# Fitting an antibody to a DUF2314 domain

How do you grip a protein surface where charges of both signs sit beside aromatic rings? Burying a charged group costs it its water, so it usually needs a partner, while a ring offers a flat face for nonpolar contact. This site, on a DUF2314 domain-containing protein from Bacillales, presents both across its strands and loops.

The target sequence: MYKLMNAVVQNKLHPNTFEIPTKSDIAKIKIDTYVKLCFEEVGKQSERMWVLVTFADGENFNGVLHNQPVGLRSVKHGDVVKFKHYNILSAPY

The starting antibody Fv: VH: EVQLQQSGPELEKPGASVKISCKASGYTFTTFFMNWVKQSNGKSLEWIGNISPRTGRTSYNQKFKGRATLTVDKSSSTAYMQLKSLTSEDSAVYYCARRSGKIIQISYWGQGTTLTVSS VL: DIQMTQSPASLSASVGETVTITCRASKNVDNDLAWYQQKQGKSPQLLVYNIANLVEGVPSRFSGSGSGTQFSLKINSLQPEDFGSYYCQHDEGRRITFGGGTKLEIK

Computed backbone of the complex, before any changes:
């Protein structure tokens, strides 16, 4: 069972070295946009992977995983991923 | 099998416009952005921009804003790149390119279209 | 905007030698660093992604390494088919940046 890192929390813990999108950047995310999320499983190294957005309303998002995990086992290329604005590490615009 | 077939070589005068096509086959055209890349002097690679065939949304490299226009025709599975106000510096090979689908990196390239701009 | 500075711009080497090509990013690019190979008259081909992951079919004599802003592509035991041009690339989803390229010529 994977979960997604809260990037806002990580930014607060490491403000000089862990960058996140601004609120304005998040508001520009639409379908067909790639976003980067961090996937975590207990006992495994986290993996930062790209998701192609298929639904966005500024707060809630759905997308399709566009990377194949190296070590994670509860998620694979092509899986539907539901996520929140605070899960996003990198976004275009 | 994914294939990107580009239109043939172009010879143009300074100040003219050109439109290069890229016909896609072997996949669902609307699923992936189409990227365009310029190669100058057989060496420098520069990303021009991309377009979503689903929505028509574009992103451009700032260097090409105002001069390059990306469009698509969903019914023919064809992407287009138009350049205006050509100069000799636009002489280059232009590629259309698509991301892999399993990773974000570009893995599928058209064969390239050579543009020569000379007076 | 991110700038990718690649060195050397050109390189001559003999078959059997080991060569290293470097790429420096103007800011941290995380693991979003790829290498492309382009043979004369052909389109670029993806060789390495996510710093060190070889594309299927790429010989193990190729290896990528690095982190943050400094990256390398190493070719052990250079073969005749390895000559051509090599490009590092950063892809942040909405923007793609290439290095200036390295032309590898066989002596």
């Amino acid at each position: 069972m994977y979960k997604l890192m809260n990037a806002v929390v990580q930014n607060k813990l490491h403000p000089n070295t862990f960058e996140i999108p601004t609120k304005s950047d998040i508001a520009k995310i639409k379908i067909d946009t790639y976003v980067k999320l961090c996937f975590e499983e207990v006992g495994k190294q986290s993996e930062r992977m790209w998701v192609l957005v298929t639904f966005a309303d500024g707060e809630n998002f759905n997308g399709v995983l566009h990377n194949q995990p190296v070590g994670l086992r509860s998620v694979k290329h092509g899986d539907v991923v539901k996520f929140k604005h605070y899960n996003i590490l990198s976004a275009p615009y | 099998e994914v294939q990107l077939q580009q239109s043939g070589p172009e010879l143009e005068k300074p100040g003219a416009s050109v439109k290069i096509s890229c016909k896609a086959s072997g996949y669902t055209f609307t699923t992936f952005f189409m990227n365009w890349v310029k190669q100058s002097n057989g060496k420098s690679l520069e990303w021009i921009g991309n377009i979503s065939p689903r929505t028509g949304r574009t992103s451009y490299n700032q260097k090409f804003k105002g001069r390059a226009t990306l469009t698509v025709d969903k019914s023919s599975s064809t992407a287009y790149m138009q350049l205006k106000s050509l100069t000799s510096e636009d002489s280059a090979v232009y590629y259309c390119a698509r991301r892999s689908g399993k990773i974000i990196q570009i893995s599928y390239w058209g064969q390239g279209t050579t543009l020569t701009v000379s007076s | 905007d991110i700038q990718m500075t690649q060195s050397p711009a050109s390189l001559s080497a003999s078959v059997g030698e080991t060569v290293t090509i470097t790429c420096r990013a103007s800011k941290n690019v995380d693991n979003d660093l790829a290498w492309y190979q382009q043979k004369q008259g052909k389109s670029p081909q993806l060789l390495v992604y996510n710093i060190a992951n070889l594309v299927e079919g790429v010989p193990s004599r190729f290896s990528g390494s690095g982190s943050g802003t400094q990256f390398s592509l190493k070719i052990n035991s250079l073969q005749p088919e390895d000559f051509g041009s090599y490009y590092c690339q950063h892809d942040e989803g909405r923007r793609i940046t290439f290095g200036g390229g390295t032309k590898l010529e066989i002596k």

Every structure and outcome here is computed, and none has been tested by experiment. Antibody residues carry H: for the heavy chain or L: for the light, numbered sequentially along each, while target residues have no prefix. Thus L:D32 is the antibody's and D32 the target's. At each step a script makes swaps in the parent sequence, the best design so far.

Step 1. H:T55K puts a long, positive side chain in CDR-H2, where threonine grazes target D32. Scored against the parent sequence, its predicted binding is worse. No reliable pose emerges, so the cause is unclear, but offering lysine near an aspartate is evidently not enough.

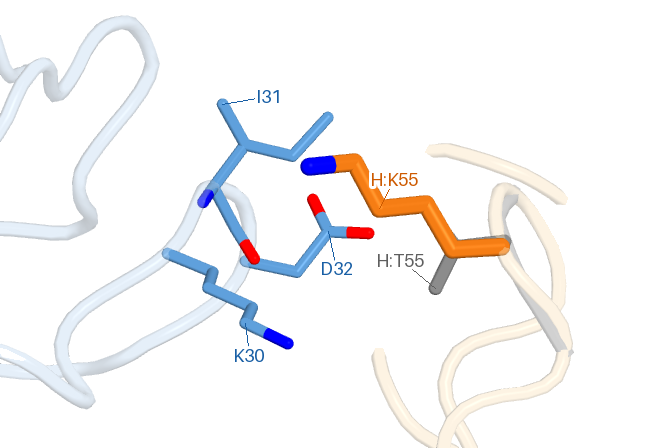
H:T55K laid onto the parent's pose near target K30, I31 and D32, with the old side chain gray, the new one orange and target residues blue. Each close-up shows one of several predicted models, with close polar atoms joined by dashes; a bond that most other predictions lack is treated as absent in the text.

Step 2. H:S59P/L:D30I replaces a CDR-H2 serine that brushes Y93 and a CDR-L1 aspartate that forms a salt bridge with K36. With these in place, the target is predicted to be engaged less well. The pose is uncertain. Isoleucine cannot pair with lysine and proline restricts the backbone, so either could be responsible.

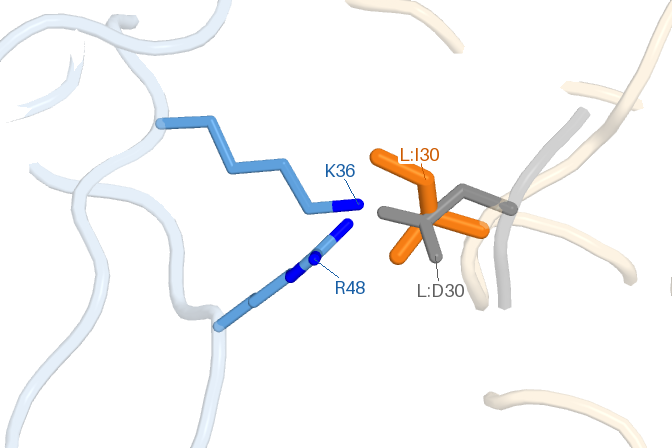
L:D30I laid onto the parent's pose beside target K36 and R48.

Step 3. H:R57L/L:D32E changes an arginine that hydrogen-bonds to the I31 backbone and an aspartate that bridges to K36 and hydrogen-bonds to W50. For predicted binding, the pair is harmful. Again there is no dependable pose. Leucine lacks arginine's hydrogen-bond donors, and glutamate keeps the charge but may reach too far.

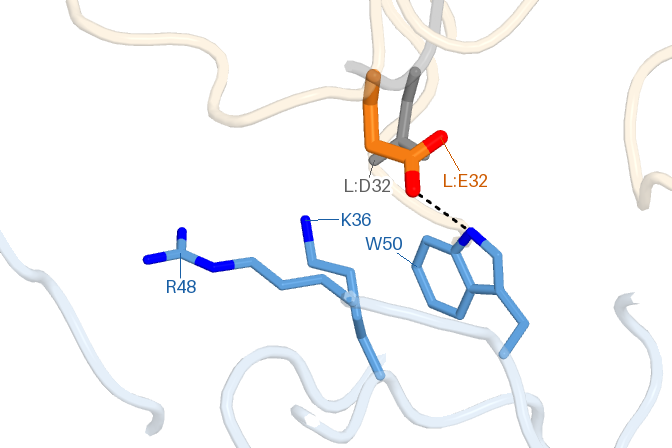
L:D32E with target K36, R48 and W50.

Step 4. H:I104M/L:N53R alters a CDR-H3 isoleucine resting against Y34 and W50 and a CDR-L2 asparagine just within reach of V70. The computed complex is stabilized, and this becomes the parent sequence. Methionine keeps both aromatic contacts, while arginine settles against V70. A flexible, unbranched chain may fit the rings better, and arginine's long stem can cover valine, but the credit cannot be divided.

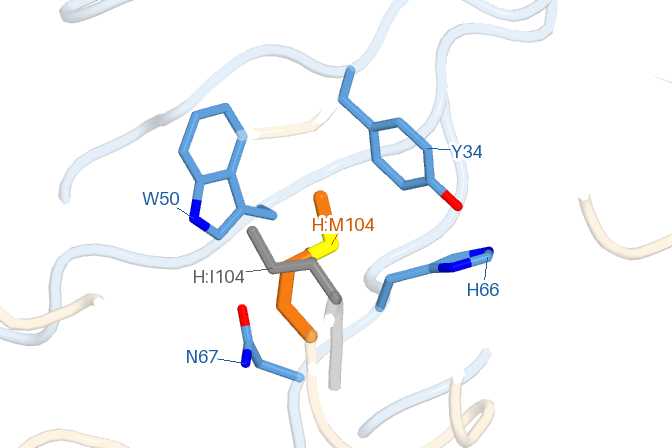
H:I104M among target Y34, W50, H66 and N67.

Step 5. L:D32I, on its own, replaces the aspartate that pairs with K36 and both hydrogen-bonds to and leans on W50. Compared with the parent sequence, modelled binding is far worse. No trustworthy pose results. Isoleucine could in principle lie against tryptophan, so the loss suggests that this spot needs aspartate's polar chemistry.

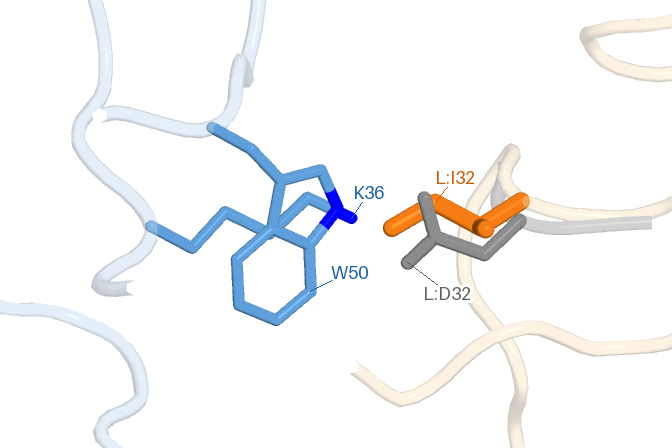
L:D32I laid onto the parent's pose beside target K36 and W50.

Step 6. H:T55S/H:G101P changes a threonine that now hydrogen-bonds to target D32 and a CDR-H3 glycine skimming L65, H66 and H77. With both in place, predicted engagement is much poorer. The model finds no convincing arrangement. Serine keeps the hydroxyl, which makes proline's rigid ring the more natural suspect, though neither swap is isolated.

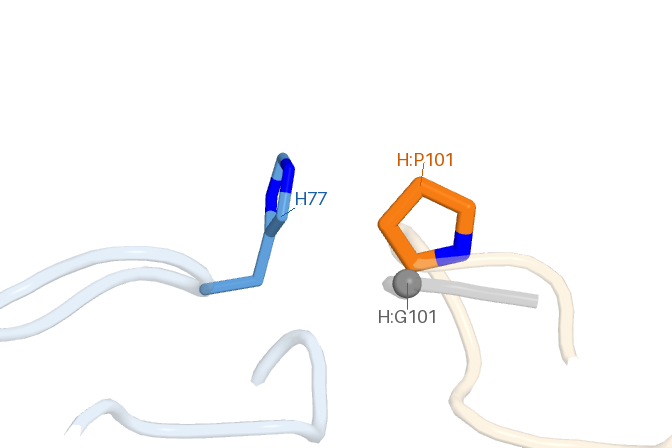
H:G101P laid onto the parent's pose near target H77.

Step 7. L:E92D shortens a CDR-L3 glutamate that lightly contacts W50 and P92. For predicted binding, this is highly beneficial, and the swap is carried forward. Aspartate touches the same residues just as lightly, while over in CDR-H3 the H:I103 backbone gains a hydrogen bond to N67. The shorter acid may let the loops seat differently, but its own contacts do not explain the gain.

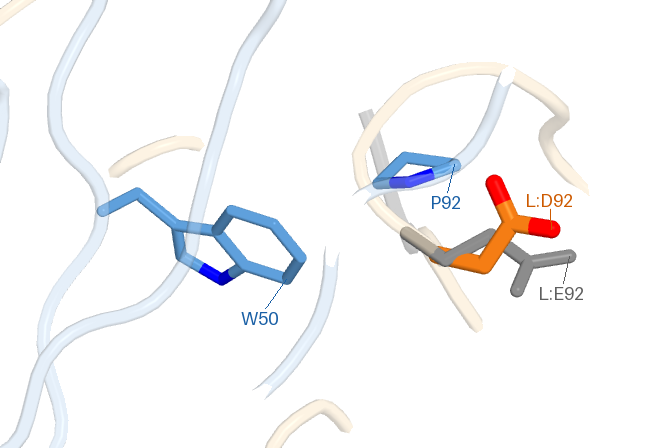
L:E92D beside target W50 and P92.

Step 8. H:R57T/L:D32V replaces the arginine now hydrogen-bonded to T33 and the aspartate holding K36 and W50. The modelled complex is strongly destabilized. Threonine makes no lasting contact, and valine only grazes its two neighbors. H:T55 also loses its packing on target D32, H:I103 its bond to N67, and L:D30 a salt bridge to R48. Losing polar anchors on both chains probably loosens the whole fit.

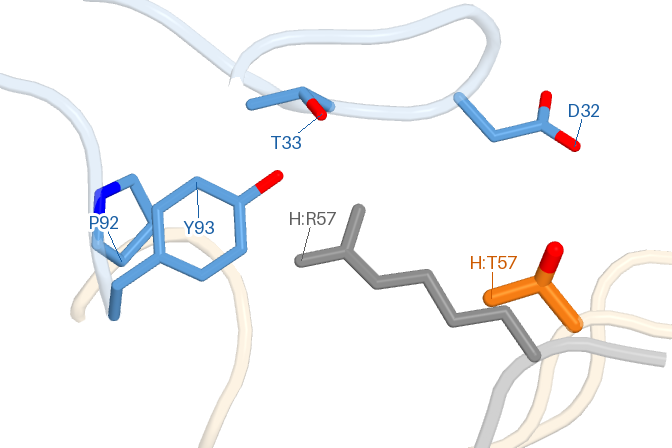
H:R57T near target D32, T33, P92 and Y93.

Step 9. H:S100R/L:D30P changes a CDR-H3 serine at the edge of H66 and the aspartate bridging to K36 and R48. Against the parent sequence, predicted binding is judged far worse. With no reliable pose, we can only infer why: proline removes the acid from a positive patch, and arginine may crowd H66.

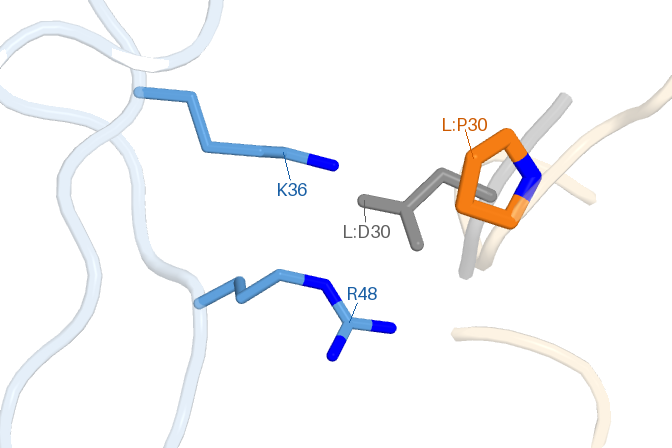
L:D30P laid onto the parent's pose beside target K36 and R48.

Step 10. H:T31D/H:F33V alters CDR-H1, where threonine brushes L52 and H66 and phenylalanine lies against target D32 and Y34. With these swaps, the target is engaged much less well in the model. The new aspartate only skims L52, and valine only skims D32. H:R99 picks up Y34, but H:T55 packing and the hydrogen bonds from H:R57 and H:I103 are lost. Valine is probably too small to replace the ring, though the added charge may also matter.

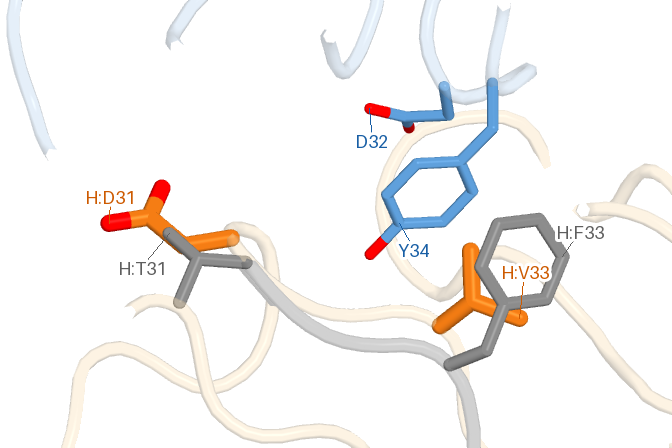
H:F33V and H:T31D with target D32 and Y34.

Step 11. H:G101E adds an acidic side chain where glycine passes close to L65, H66, N67 and H77. For computed binding, it is very harmful. Glutamate makes only faint contact with the histidines. L:D92 moves against P92, but H:S52 packing on target D32 and the H:I103 bond to N67 disappear. The loop may need glycine's small size or backbone freedom here.

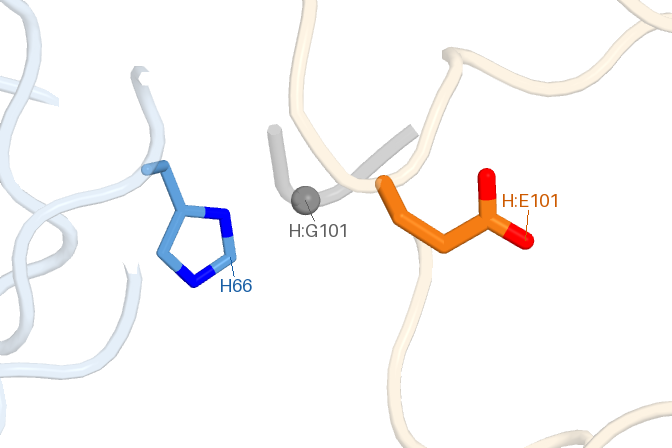
H:G101E beside target H66.

Step 12. H:M104L exchanges the methionine lying on Y34 and W50 for another hydrophobic residue. The predicted complex is greatly destabilized. Leucine still reaches both rings, H:R99 gains Y34 and the H:G101 backbone bonds to H77. However, H:F33 leaves Y34 and H:T55 lets go of target D32. A branched side chain may shift its neighbors, which would also fit the earlier gain when isoleucine was replaced.

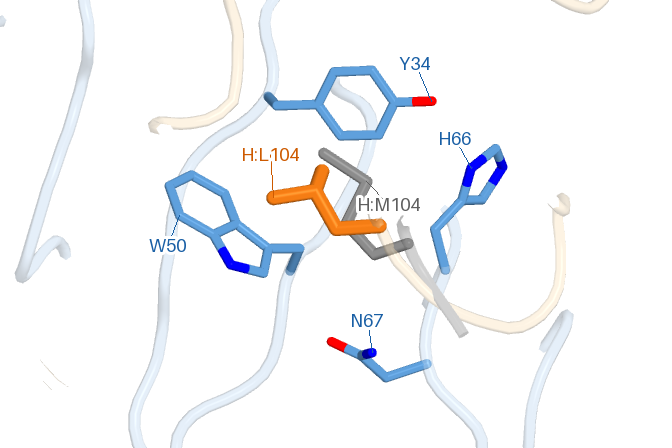
H:M104L among target Y34, W50, H66 and N67.

Step 13. H:R54P replaces the CDR-H2 arginine that forms a salt bridge with target D32. Set against the parent sequence, its predicted binding is far weaker. Proline stays out of regular contact, H:S52 no longer rests on D32, and H:R57 loses its bond to T33. The swap likely both removes a charge partner and distorts the loop.

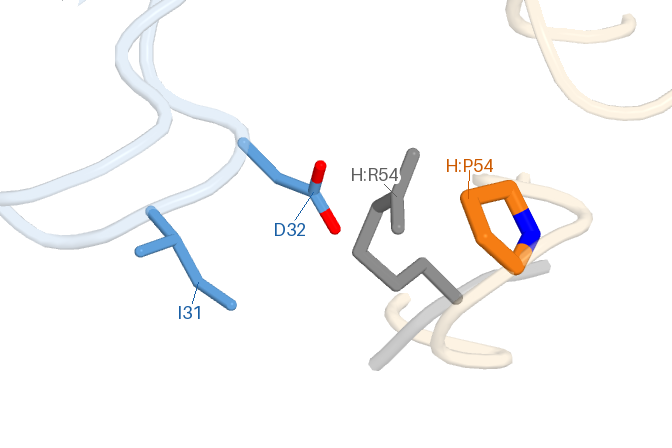
H:R54P near target I31 and D32.

Step 14. H:G101S puts a small polar side chain on the glycine beside L65, H66, N67 and H77. With serine in place, modelled engagement is far poorer. Serine nestles against H77 and bonds to it through the backbone, while H:F32 loses contact with H66. Those contacts hardly explain so large a drop, but as with glutamate, the loop seems to prefer having no side chain here.

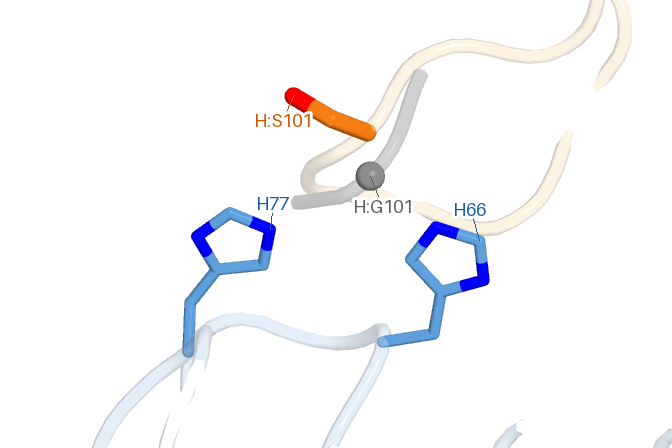
H:G101S with target H66 and H77.

Step 15. H:S100T/H:G101R enlarges both the serine near H66 and the glycine near the L65 to N67 stretch and H77. For predicted binding, the combination is very damaging. No clear pose is obtained. The result fits the other losses at H:G101, though threonine's extra bulk could contribute.

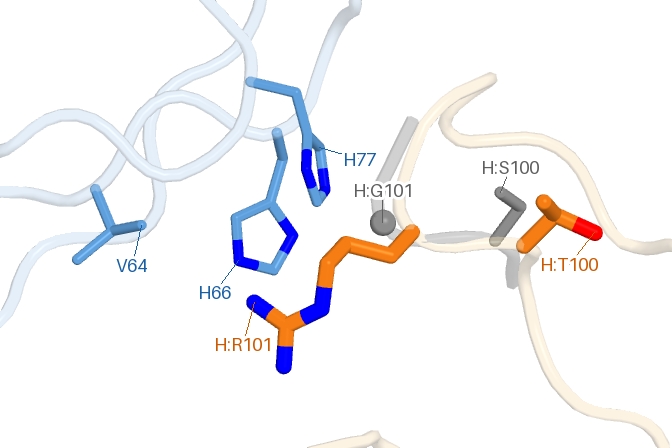
H:G101R and H:S100T near target V64, H66 and H77.

Step 16. H:S100G/H:K102S trims the serine grazing H66 and a lysine that lies against H77 and shares a backbone hydrogen bond with Q68. The computed complex is stabilized, giving a new parent sequence. H:S102 keeps the H77 contact without the Q68 bond. The H:G100 backbone bonds to H66, the H:I103 backbone switches from N67 to H66, and H:M104 now touches H66 too. L:N31 gains a bond to the R48 backbone, while H:S52 loses packing on target D32. Together, the smaller residues probably let CDR-H3 close around H66.

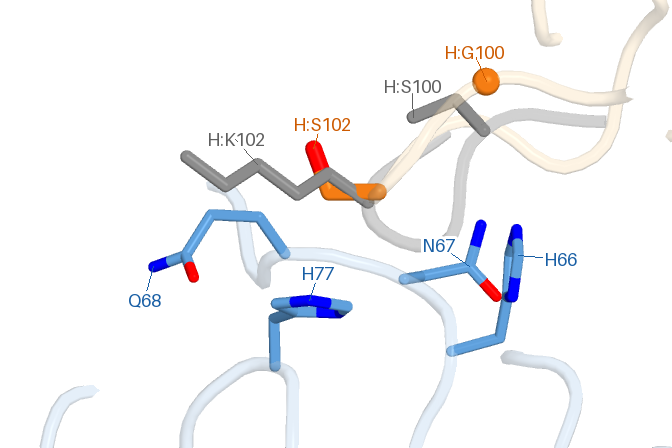
H:K102S and H:S100G with target H66, N67, Q68 and H77.

Step 17. H:G101P/H:S102D changes the glycine brushing H66 and H77 and the serine resting on H77. Scored against the parent sequence, predicted binding is far worse. Proline only grazes the histidines, although aspartate contacts Q68 and H77 and restores the backbone bond to Q68. The contacts do not account for the loss. Giving up glycine is a plausible cause, but the added charge cannot be cleared.

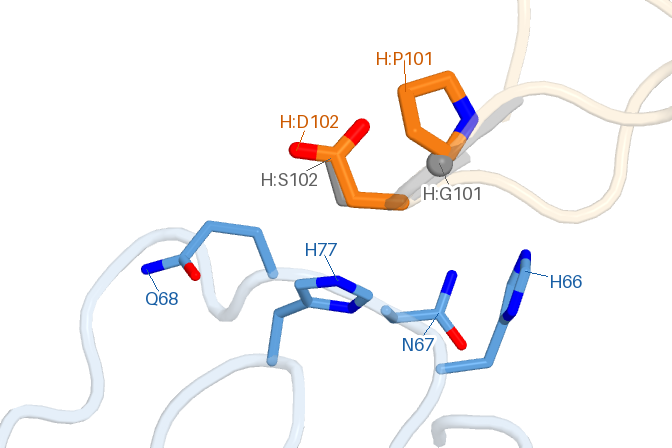
H:S102D and H:G101P with target H66, N67, Q68 and H77.

The best design is the one from step 16, carrying H:S100G/H:K102S/H:I104M/L:N53R/L:E92D. It is predicted to bind far better than the starting antibody, and its interface is modelled with confidence.

The final sequence: VH: EVQLQQSGPELEKPGASVKISCKASGYTFTTFFMNWVKQSNGKSLEWIGNISPRTGRTSYNQKFKGRATLTVDKSSSTAYMQLKSLTSEDSAVYYCARRGGSIMQISYWGQGTTLTVSS VL: DIQMTQSPASLSASVGETVTITCRASKNVDNDLAWYQQKQGKSPQLLVYNIARLVEGVPSRFSGSGSGTQFSLKINSLQPEDFGSYYCQHDDGRRITFGGGTKLEIK

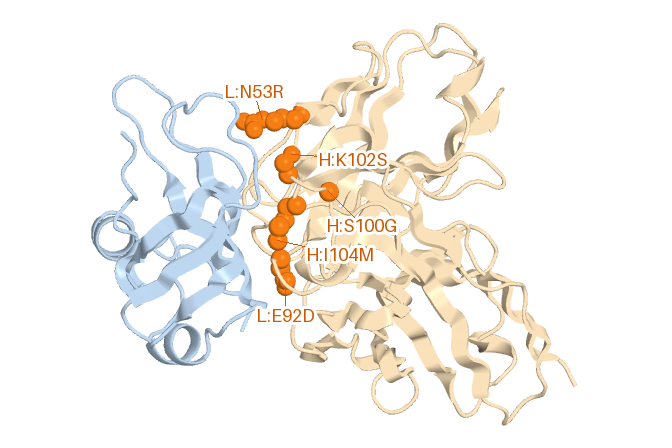
The final complex, with the target pale blue, the antibody pale orange and side chains that differ from the start as orange spheres.

So what does this target want? The predictions favor short acids at L:D30 and L:D32, facing K36, R48 and the ring nitrogen of W50. Around target D32, T33 and Y93, they favor hydrogen-bond donors at H:S52, H:T55 and H:R57. H:R54 also looks worth keeping, although its salt bridge does not appear in the final model.

For nonpolar contact, the favored residues are an aromatic H:F33 against Y34 and a flexible H:M104 across Y34, W50 and H66. Arginines at H:R99, L:R53 and L:R94 cover Y34, V70 and the P92 and Y93 pair, respectively, and position L:92 does better with aspartate than glutamate. Near H66 and H77, the models prefer a slim CDR-H3, with H:G100, H:G101 and H:S102 leaving the backbone room to form hydrogen bonds.

The predictions argue against hydrophobic replacements for the CDR-L1 acids, leucine at H:104, lysine at H:55, proline in the contacting loops, and any of the side chains tried at H:101, even where a swap adds a local contact.